Mutating a minibinder against a bacterial DUF192 domain

The target is a bacterial DUF192 domain-containing protein.

Target sequence: MPVALLLSLLVLAGTVQADEPLRLRLDGHELHAEYAQTVARRERGLMGRSELAADSGMLFRFDEVRRHCLWMKDTPLPLSAAFFDEDGVLVDVLDLEPFNTEIRCSKRPARYALEMNQGWFAERQIGRDARLEGIPQE

Starting binder sequence: DDDDDYEIEVFTVIGAFGGFSDLKDQIVDQMRYEFDDDDVEAEEDEEGNVIRIRHDGYLYIFEFQ

Predicted structure:
Amino acid sequence: MPVALLLSLLVLAGTVQADEPLRLRLDGHELHAEYAQTVARRERGLMGRSELAADSGMLFRFDEVRRHCLWMKDTPLPLSAAFFDEDGVLVDVLDLEPFNTEIRCSKRPARYALEMNQGWFAERQIGRDARLEGIPQE
Amino acid sequence: DDDDDYEIEVFTVIGAFGGFSDLKDQIVDQMRYEFDDDDVEAEEDEEGNVIRIRHDGYLYIFEFQ
Repeated sequence: MPVALLLSLLVLAGTVQADEPLRLRLDGHELHAEYAQTVARRERGLMGRSELAADSGMLFRFDEVRRHCLWMKDTPLPLSAAFFDEDGVLVDVLDLEPFNTEIRCSKRPARYALEMNQGWFAERQIGRDARLEGIPQE
Repeated sequence: DDDDDYEIEVFTVIGAFGGFSDLKDQIVDQMRYEFDDDDVEAEEDEEGNVIRIRHDGYLYIFEFQ
């Protein structure tokens, strides 16, 4: 069912609305990402997901510009995580193996992390200084 | 044993599954391996949201979100 139908029902109930995925672009490649801005959304992440559509992912926005660390405990999807600075410019890409408990950290401080199916960035030859476009302005 | 004597590196840890105890233990184990030092220990705040690890002139602070 389309997200618009769910939003209509929630408006009639006068409470919670589901977030619509962001339309983003990186080196001319379109993708759609759930946007994790709150502690609760970031903690859930892609937890429990057994599949992710080819151009779908999750964009994390952190409260602080710092080096960020991830692990793949209880995560069955092979993922890649790209980290971006406050201007949306790529600073690091990590390949993350399913269920690997090794803590992996960005090389440099980042405002955002984008998780996609593993290989998404390499297969598209995403440039080292690529800018992620379509991030909501604050 | 003053934090002023250390180079400070601060990290935010995301994607916490299975509880903070497991995540803290993994960080300590991994740093023991990377430092080749079985005596590495973490100080945890009372709420369990931060751990601090001191080694070889560095203070590593991990904040869990």

All structures here are computed, and every statement about binding comes from a prediction, not a measurement.

The first mutant carries Thr12→Pro and Leu23→Met, and predicted affinity decreases. In the starting binder, Thr12 sits in the first strand and makes backbone hydrogen bonds to target Arg67 and Cys69, while Leu23, in the helix, rests on target Trp71. The mutant cannot be placed reliably on the target. Proline has no backbone NH, so disrupted strand pairing is a likely cause, though the two mutations are not separated. The starting design remains the reference, the best design so far, on which each mutant is built.

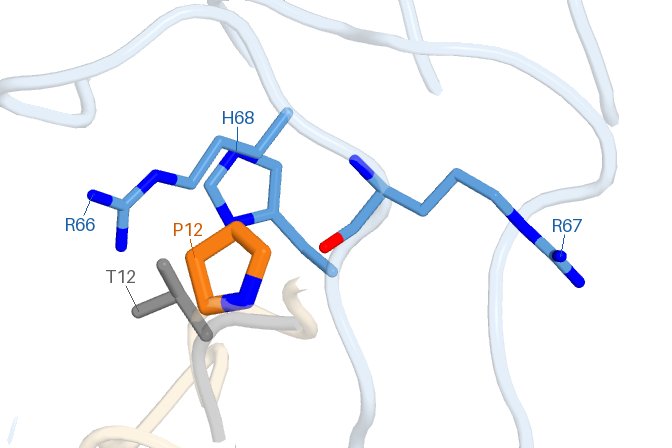
Thr12→Pro laid onto the starting pose, with the old side chain gray, the new one orange, and target Arg66, Arg67 and His68 blue. Here and below, any dashes link polar atoms that lie close in one sampled model; the description keeps to bonds found in a majority of the models.

With Ile14→Thr and Asp22→Glu, computed binding goes up. Binder position 14 keeps its backbone hydrogen bond to target Cys69, but its side chain trades target Phe62 and Leu70 for Arg42. In the helix, Glu22 preserves the salt bridge to target Lys73 and also lies against that lysine and Trp71, plausibly thanks to its extra methylene. Either mutation could be responsible, and both enter the reference.

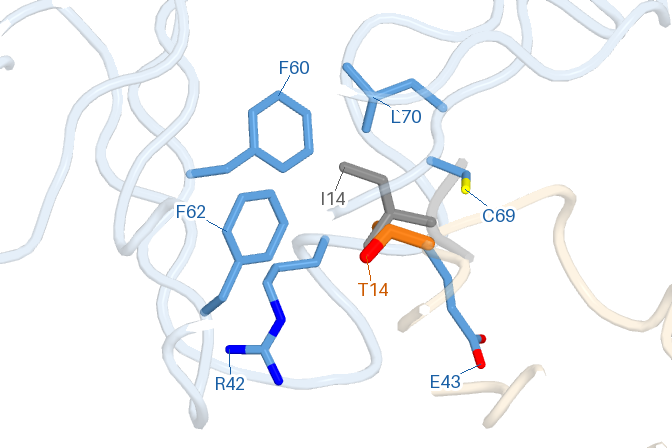
Ile14→Thr among target Arg42, Phe62, Cys69 and Leu70.

Ala16→Lys together with Leu23→Ala is predicted to improve binding. The binder's loop residue Ala16 contacts target Trp71 and Lys73, whereas lysine only grazes Glu43 and Asp74. Ala23 still reaches target Trp71, which gains a contact with binder Phe17 and a backbone hydrogen bond to Thr14. Perhaps the smaller helix residue lets the binder settle around the indole ring, but neither mutation is tested alone. Both are kept.

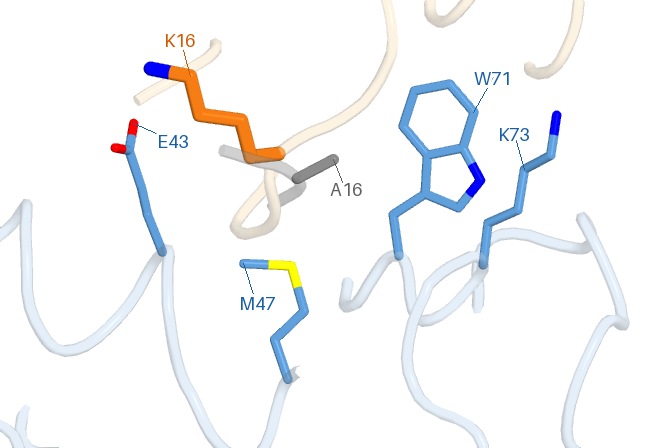
Ala16→Lys with target Glu43, Met47, Trp71 and Lys73.

Gly19→Asp and Gln26→Arg leave predicted affinity about the same. Neither residue at binder position 19 makes a lasting target contact here. Further along the helix, Gln26 touches target Trp71, Thr101 and Ile103 and hydrogen-bonds to the Thr101 backbone. Arginine gives up that bond and Trp71 but picks up target Glu102, which may be an even trade. The reference is unchanged.

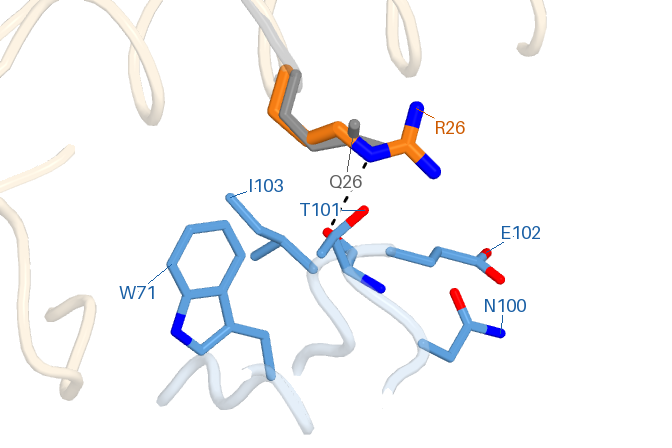
Gln26→Arg near target Trp71, Thr101, Glu102 and Ile103.

For Phe17→Val with Ile27→Val, computed binding holds roughly steady. Both shrink hydrophobic side chains in the binder's helix. Val17 still meets target Trp71, while Val27 hardly reaches Ile103, and binder Gln26 and Gln30 lose their hydrogen bonds to the target backbone. The contacts do not explain why these losses cost so little. Neither mutation is carried forward.

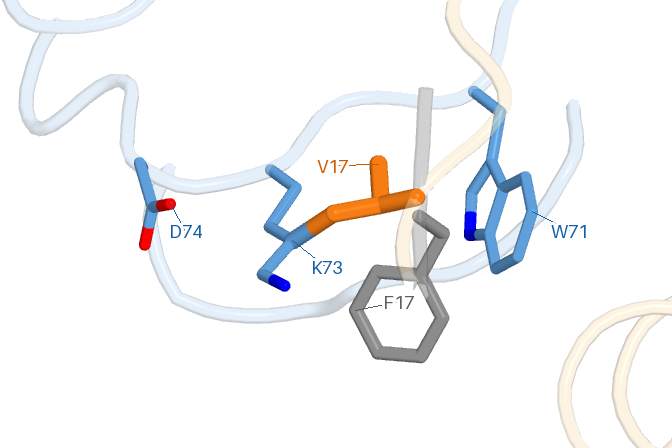
Phe17→Val beside target Trp71, Lys73 and Asp74.

The mutant with Glu9→Tyr and Glu22→Asp is less likely to bind, by the model. Glu9, in the binder's first strand, forms a salt bridge with target Arg67, and the neutral tyrosine finds no stable partner. Asp22 still pairs with target Lys73 but no longer touches Trp71. Either loss could matter, and the reference keeps both glutamates.

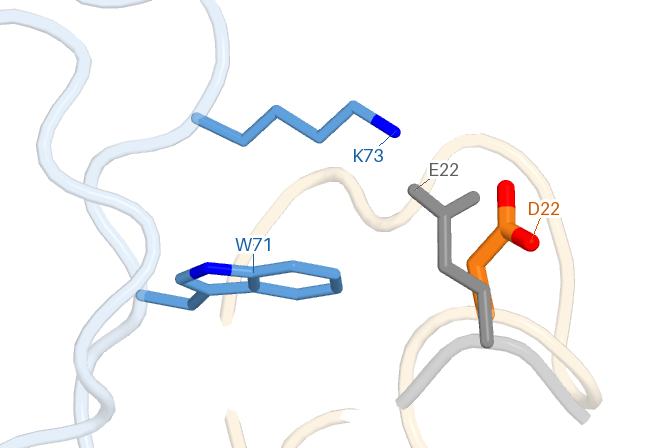
Glu22→Asp with target Trp71 and Lys73.

Combining Val13→Trp and Glu63→Arg makes predicted affinity decrease sharply. Binder Val13 contacts target Cys69; tryptophan also reaches Trp71 and Ile103, but the binder shifts and its Thr14 loses contacts with target Arg42 and Trp71. In the binder's third strand, Arg63 removes the salt bridge to target Arg66 and brings the same charge as that former partner. Crowding and charge reversal are both plausible causes. The mutant is dropped.

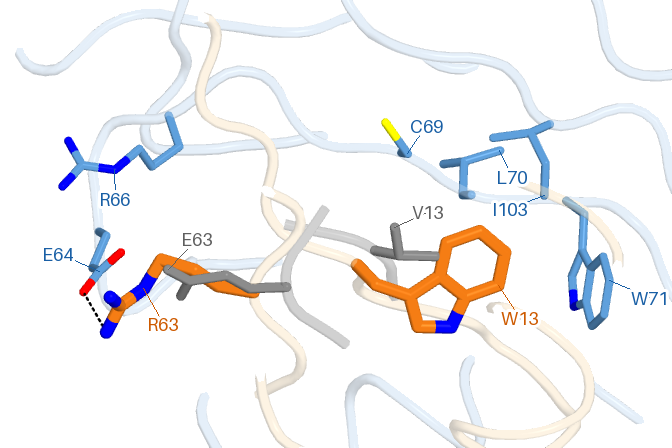
Val13→Trp and Glu63→Arg with target Arg66, Cys69, Trp71 and Ile103.

Phe11→Tyr plus Gln26→Arg is predicted to impair binding. Binder Phe11 lies against target Arg67, Cys69 and Cys105, and tyrosine keeps these contacts while adding a hydrogen bond to Arg67. Arg26 hydrogen-bonds to target Thr101 but leaves Ile103. Since Arg26 is tolerated alongside Asp19, suspicion falls on a hydroxyl in a fairly nonpolar spot, although this pair cannot prove it. The reference stands.

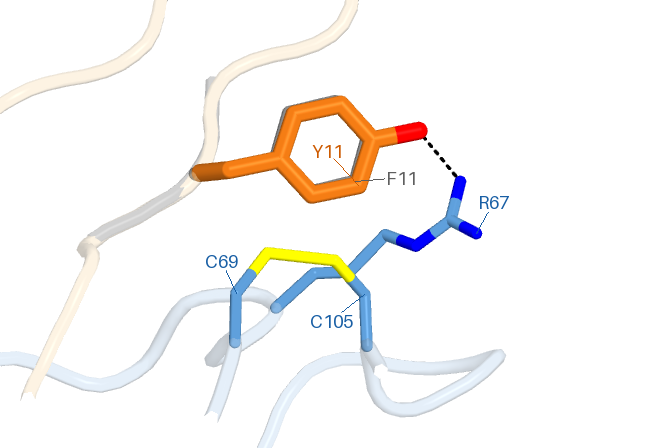
Phe11→Tyr against target Arg67, Cys69 and Cys105.

With Phe11→Leu and Ile27→Lys, computed binding goes down a long way. Leucine touches the same target residues as phenylalanine. Lys27 still contacts target Ile103, but brings a charge to a hydrophobic pairing, and neighboring binder Gln26 loses its contact with target Trp71 and its hydrogen bond to Thr101. Stripping water from a lysine is costly, which could explain the drop. Neither mutation is kept.

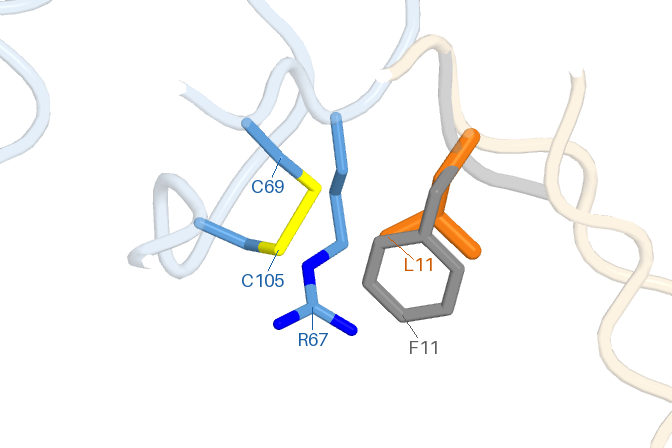
Phe11→Leu with target Arg67, Cys69 and Cys105.

Next come Glu22→Ile and Gln30→Met, both in the binder's helix, and predicted affinity decreases. Ile22 stays against target Trp71 but cannot form the salt bridge to Lys73. Gln30 lies along target Glu102 and Ile103 and hydrogen-bonds to the Ile103 backbone, whereas methionine touches Cys105 instead. Hydrogen bonds from binder Thr14 and Gln26 disappear too. Nonpolar contact apparently does not make up for the lost polar interactions, and the reference is retained.

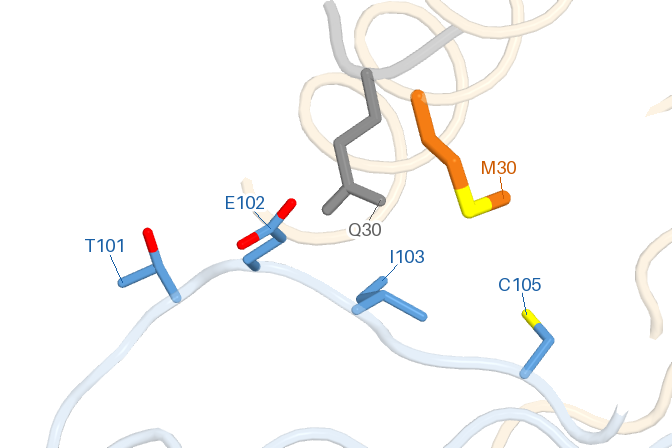
Gln30→Met near target Thr101, Glu102, Ile103 and Cys105.

Pairing Phe11→Leu with Gln26→Leu gives essentially no change in predicted affinity. Leu11 again preserves the contacts of phenylalanine. Leu26 rests on target Trp71 and Thr101 without glutamine's hydrogen bond, and binder Phe62 now reaches target Ile103. Leucine thus seems acceptable at position 11, which points toward Lys27 as the main problem in the earlier Leu11 mutant. The reference stays as it is.

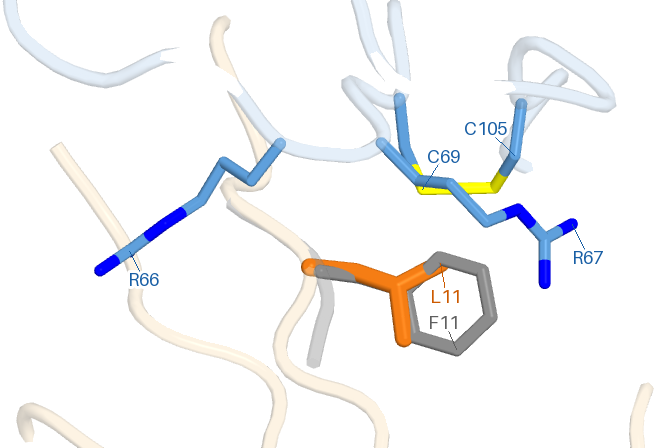
Phe11→Leu beside target Arg66, Arg67, Cys69 and Cys105.

On its own, Glu9→Tyr is predicted to impair binding. The salt bridge to target Arg67 goes, and the aromatic ring makes no lasting target contact in its place. With binder Glu22 intact this time, the decline belongs to position 9, most likely because the arginine loses its negatively charged partner. Glu9 stays in the reference.

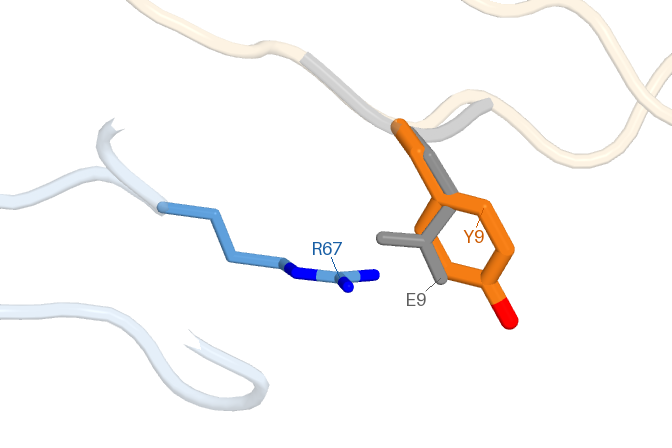
Glu9→Tyr with target Arg67.

Gln30→Lys and Glu63→Tyr make the design less likely to bind, by the model. Lys30 forms a salt bridge with target Glu102 but gives up the contact and backbone hydrogen bond with Ile103, and binder Gln26 loses its bond to target Thr101. Tyr63 leans on target Arg66 without offering it an opposite charge. The new salt bridge does not appear to cover these combined losses, and neither mutation is adopted.

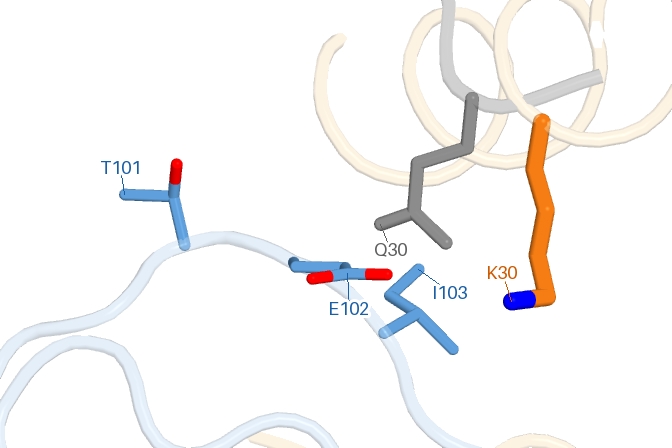
Gln30→Lys near target Thr101, Glu102 and Ile103.

When Phe17→Pro is combined with Gly19→Asp, predicted affinity increases. Pro17 leaves target Trp71 and only brushes Glu43. Asp19 now lies against target Trp71 and forms a salt bridge with Lys73, despite the nearby negative charge of Asp74, which itself pairs with binder Lys16. Binder Thr14 and Gln26 each lose a hydrogen bond. Proline is often comfortable at the start of a helix and may help position Asp19, which has no stable partner in the earlier mutant that retains Phe17. Both mutations join the reference.

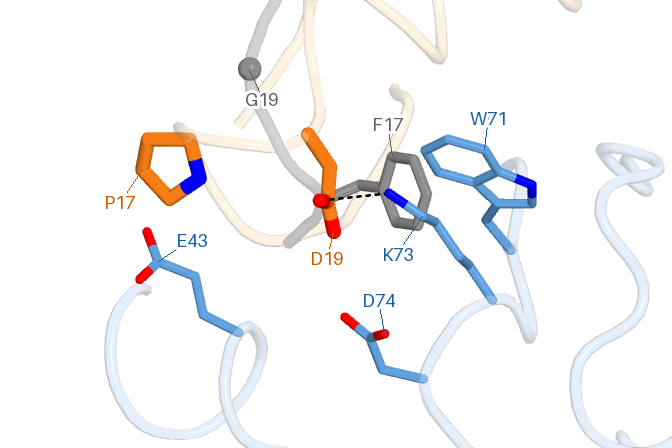
Gly19→Asp and Phe17→Pro with target Glu43, Trp71, Lys73 and Asp74.

With the single mutation Ala42→Val, computed binding goes down. This binder loop position has no lasting target contact with either side chain. Elsewhere, binder Asp19 loses target Trp71 and the Lys73 salt bridge, and binder Lys16 leaves target Met47 and nears the like-charged Lys73, although binder Thr14 and Gln26 regain their hydrogen bonds. The branched valine may act indirectly through the binder's fold, but the contacts do not show how. The reference keeps alanine.

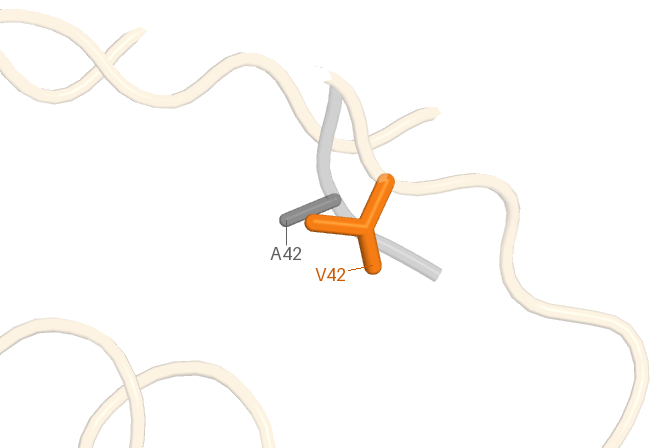
Ala42→Val, with no target residue close enough to be drawn.

Phe11→Glu together with Glu63→Thr is predicted to impair binding severely. The first replaces the ring that covers target Arg67, Cys69 and Cys105 with a charged group, and the second removes the acid that pairs with target Arg66. No dependable bound arrangement emerges, so there are no new contacts to interpret. Losing hydrophobic packing and a salt bridge at once is a reasonable explanation. The mutant is set aside.

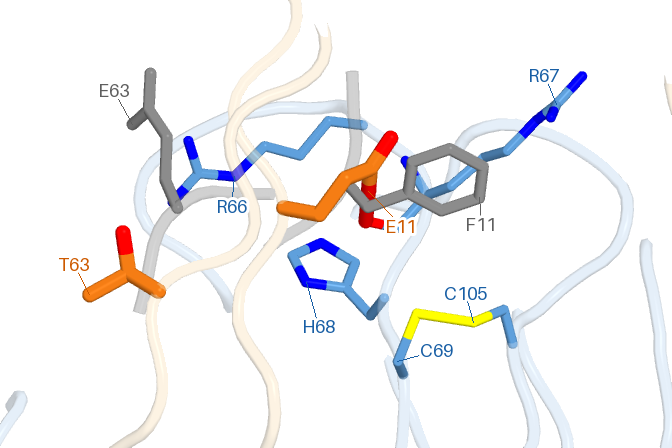
Phe11→Glu and Glu63→Thr with target Arg66, Arg67, Cys69 and Cys105.

The Gly15→Ala mutant is more likely to bind, by the model. At the end of the binder's first strand, glycine only skims target Glu43, whereas alanine sits against Trp71. The added methyl group plausibly fills space beside the indole, and alanine may also stiffen the strand. The gain comes even though binder Lys16 loses its salt bridge to target Asp74. This mutant becomes the reference.

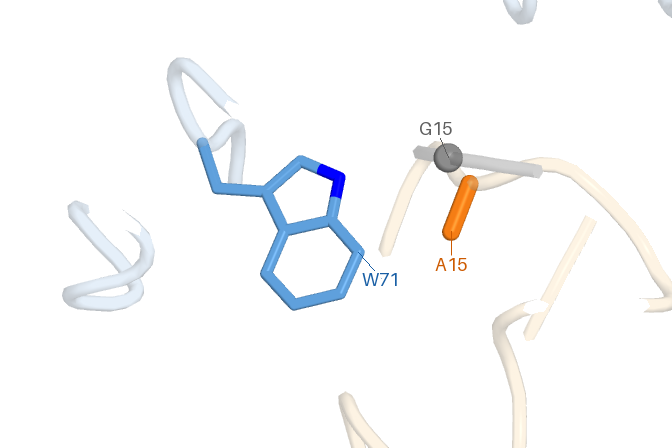
Gly15→Ala beside target Trp71.

That reference is the best design overall, with predicted binding far better than at the start and a confidently modelled interface. It carries Ile14→Thr, Gly15→Ala, Ala16→Lys, Phe17→Pro, Gly19→Asp, Asp22→Glu and Leu23→Ala.

Final binder sequence: DDDDDYEIEVFTVTAKPGDFSEAKDQIVDQMRYEFDDDDVEAEEDEEGNVIRIRHDGYLYIFEFQ

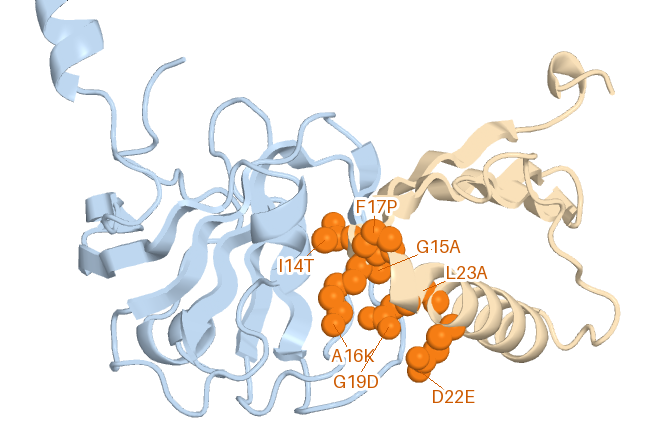
The final complex, with the target pale blue, the binder pale orange, and side chains that differ from the start as orange spheres.

For this target, the predictions favor a binder strand that pairs with the backbone of target Arg67 and Cys69, here through Thr12 and Thr14. Binder position 11 suits a nonpolar side chain, phenylalanine or apparently leucine, over target Cys69 and Cys105. Around target Trp71, the favored design has small residues, Ala15 and Ala23, though only Ala15 is tested alone. Target Ile103 is served by hydrophobic binder Ile27 and by Gln30, which hydrogen-bonds to its backbone, while binder position 26 looks more tolerant.

The predictions also favor acids facing the target's positive charges: binder Glu9 for target Arg67, Glu63 for Arg66, and Glu22 and Asp19 for Lys73, with Asp19 accompanied by Pro17. They disfavor tyrosine at position 9 and valine at position 42, even though the latter is off the interface. On the weaker evidence of paired mutations, they also argue against proline or tryptophan in the middle of the pairing strand, a hydroxyl or charge at position 11, lysine at position 27, and giving up Gln30 or Glu63.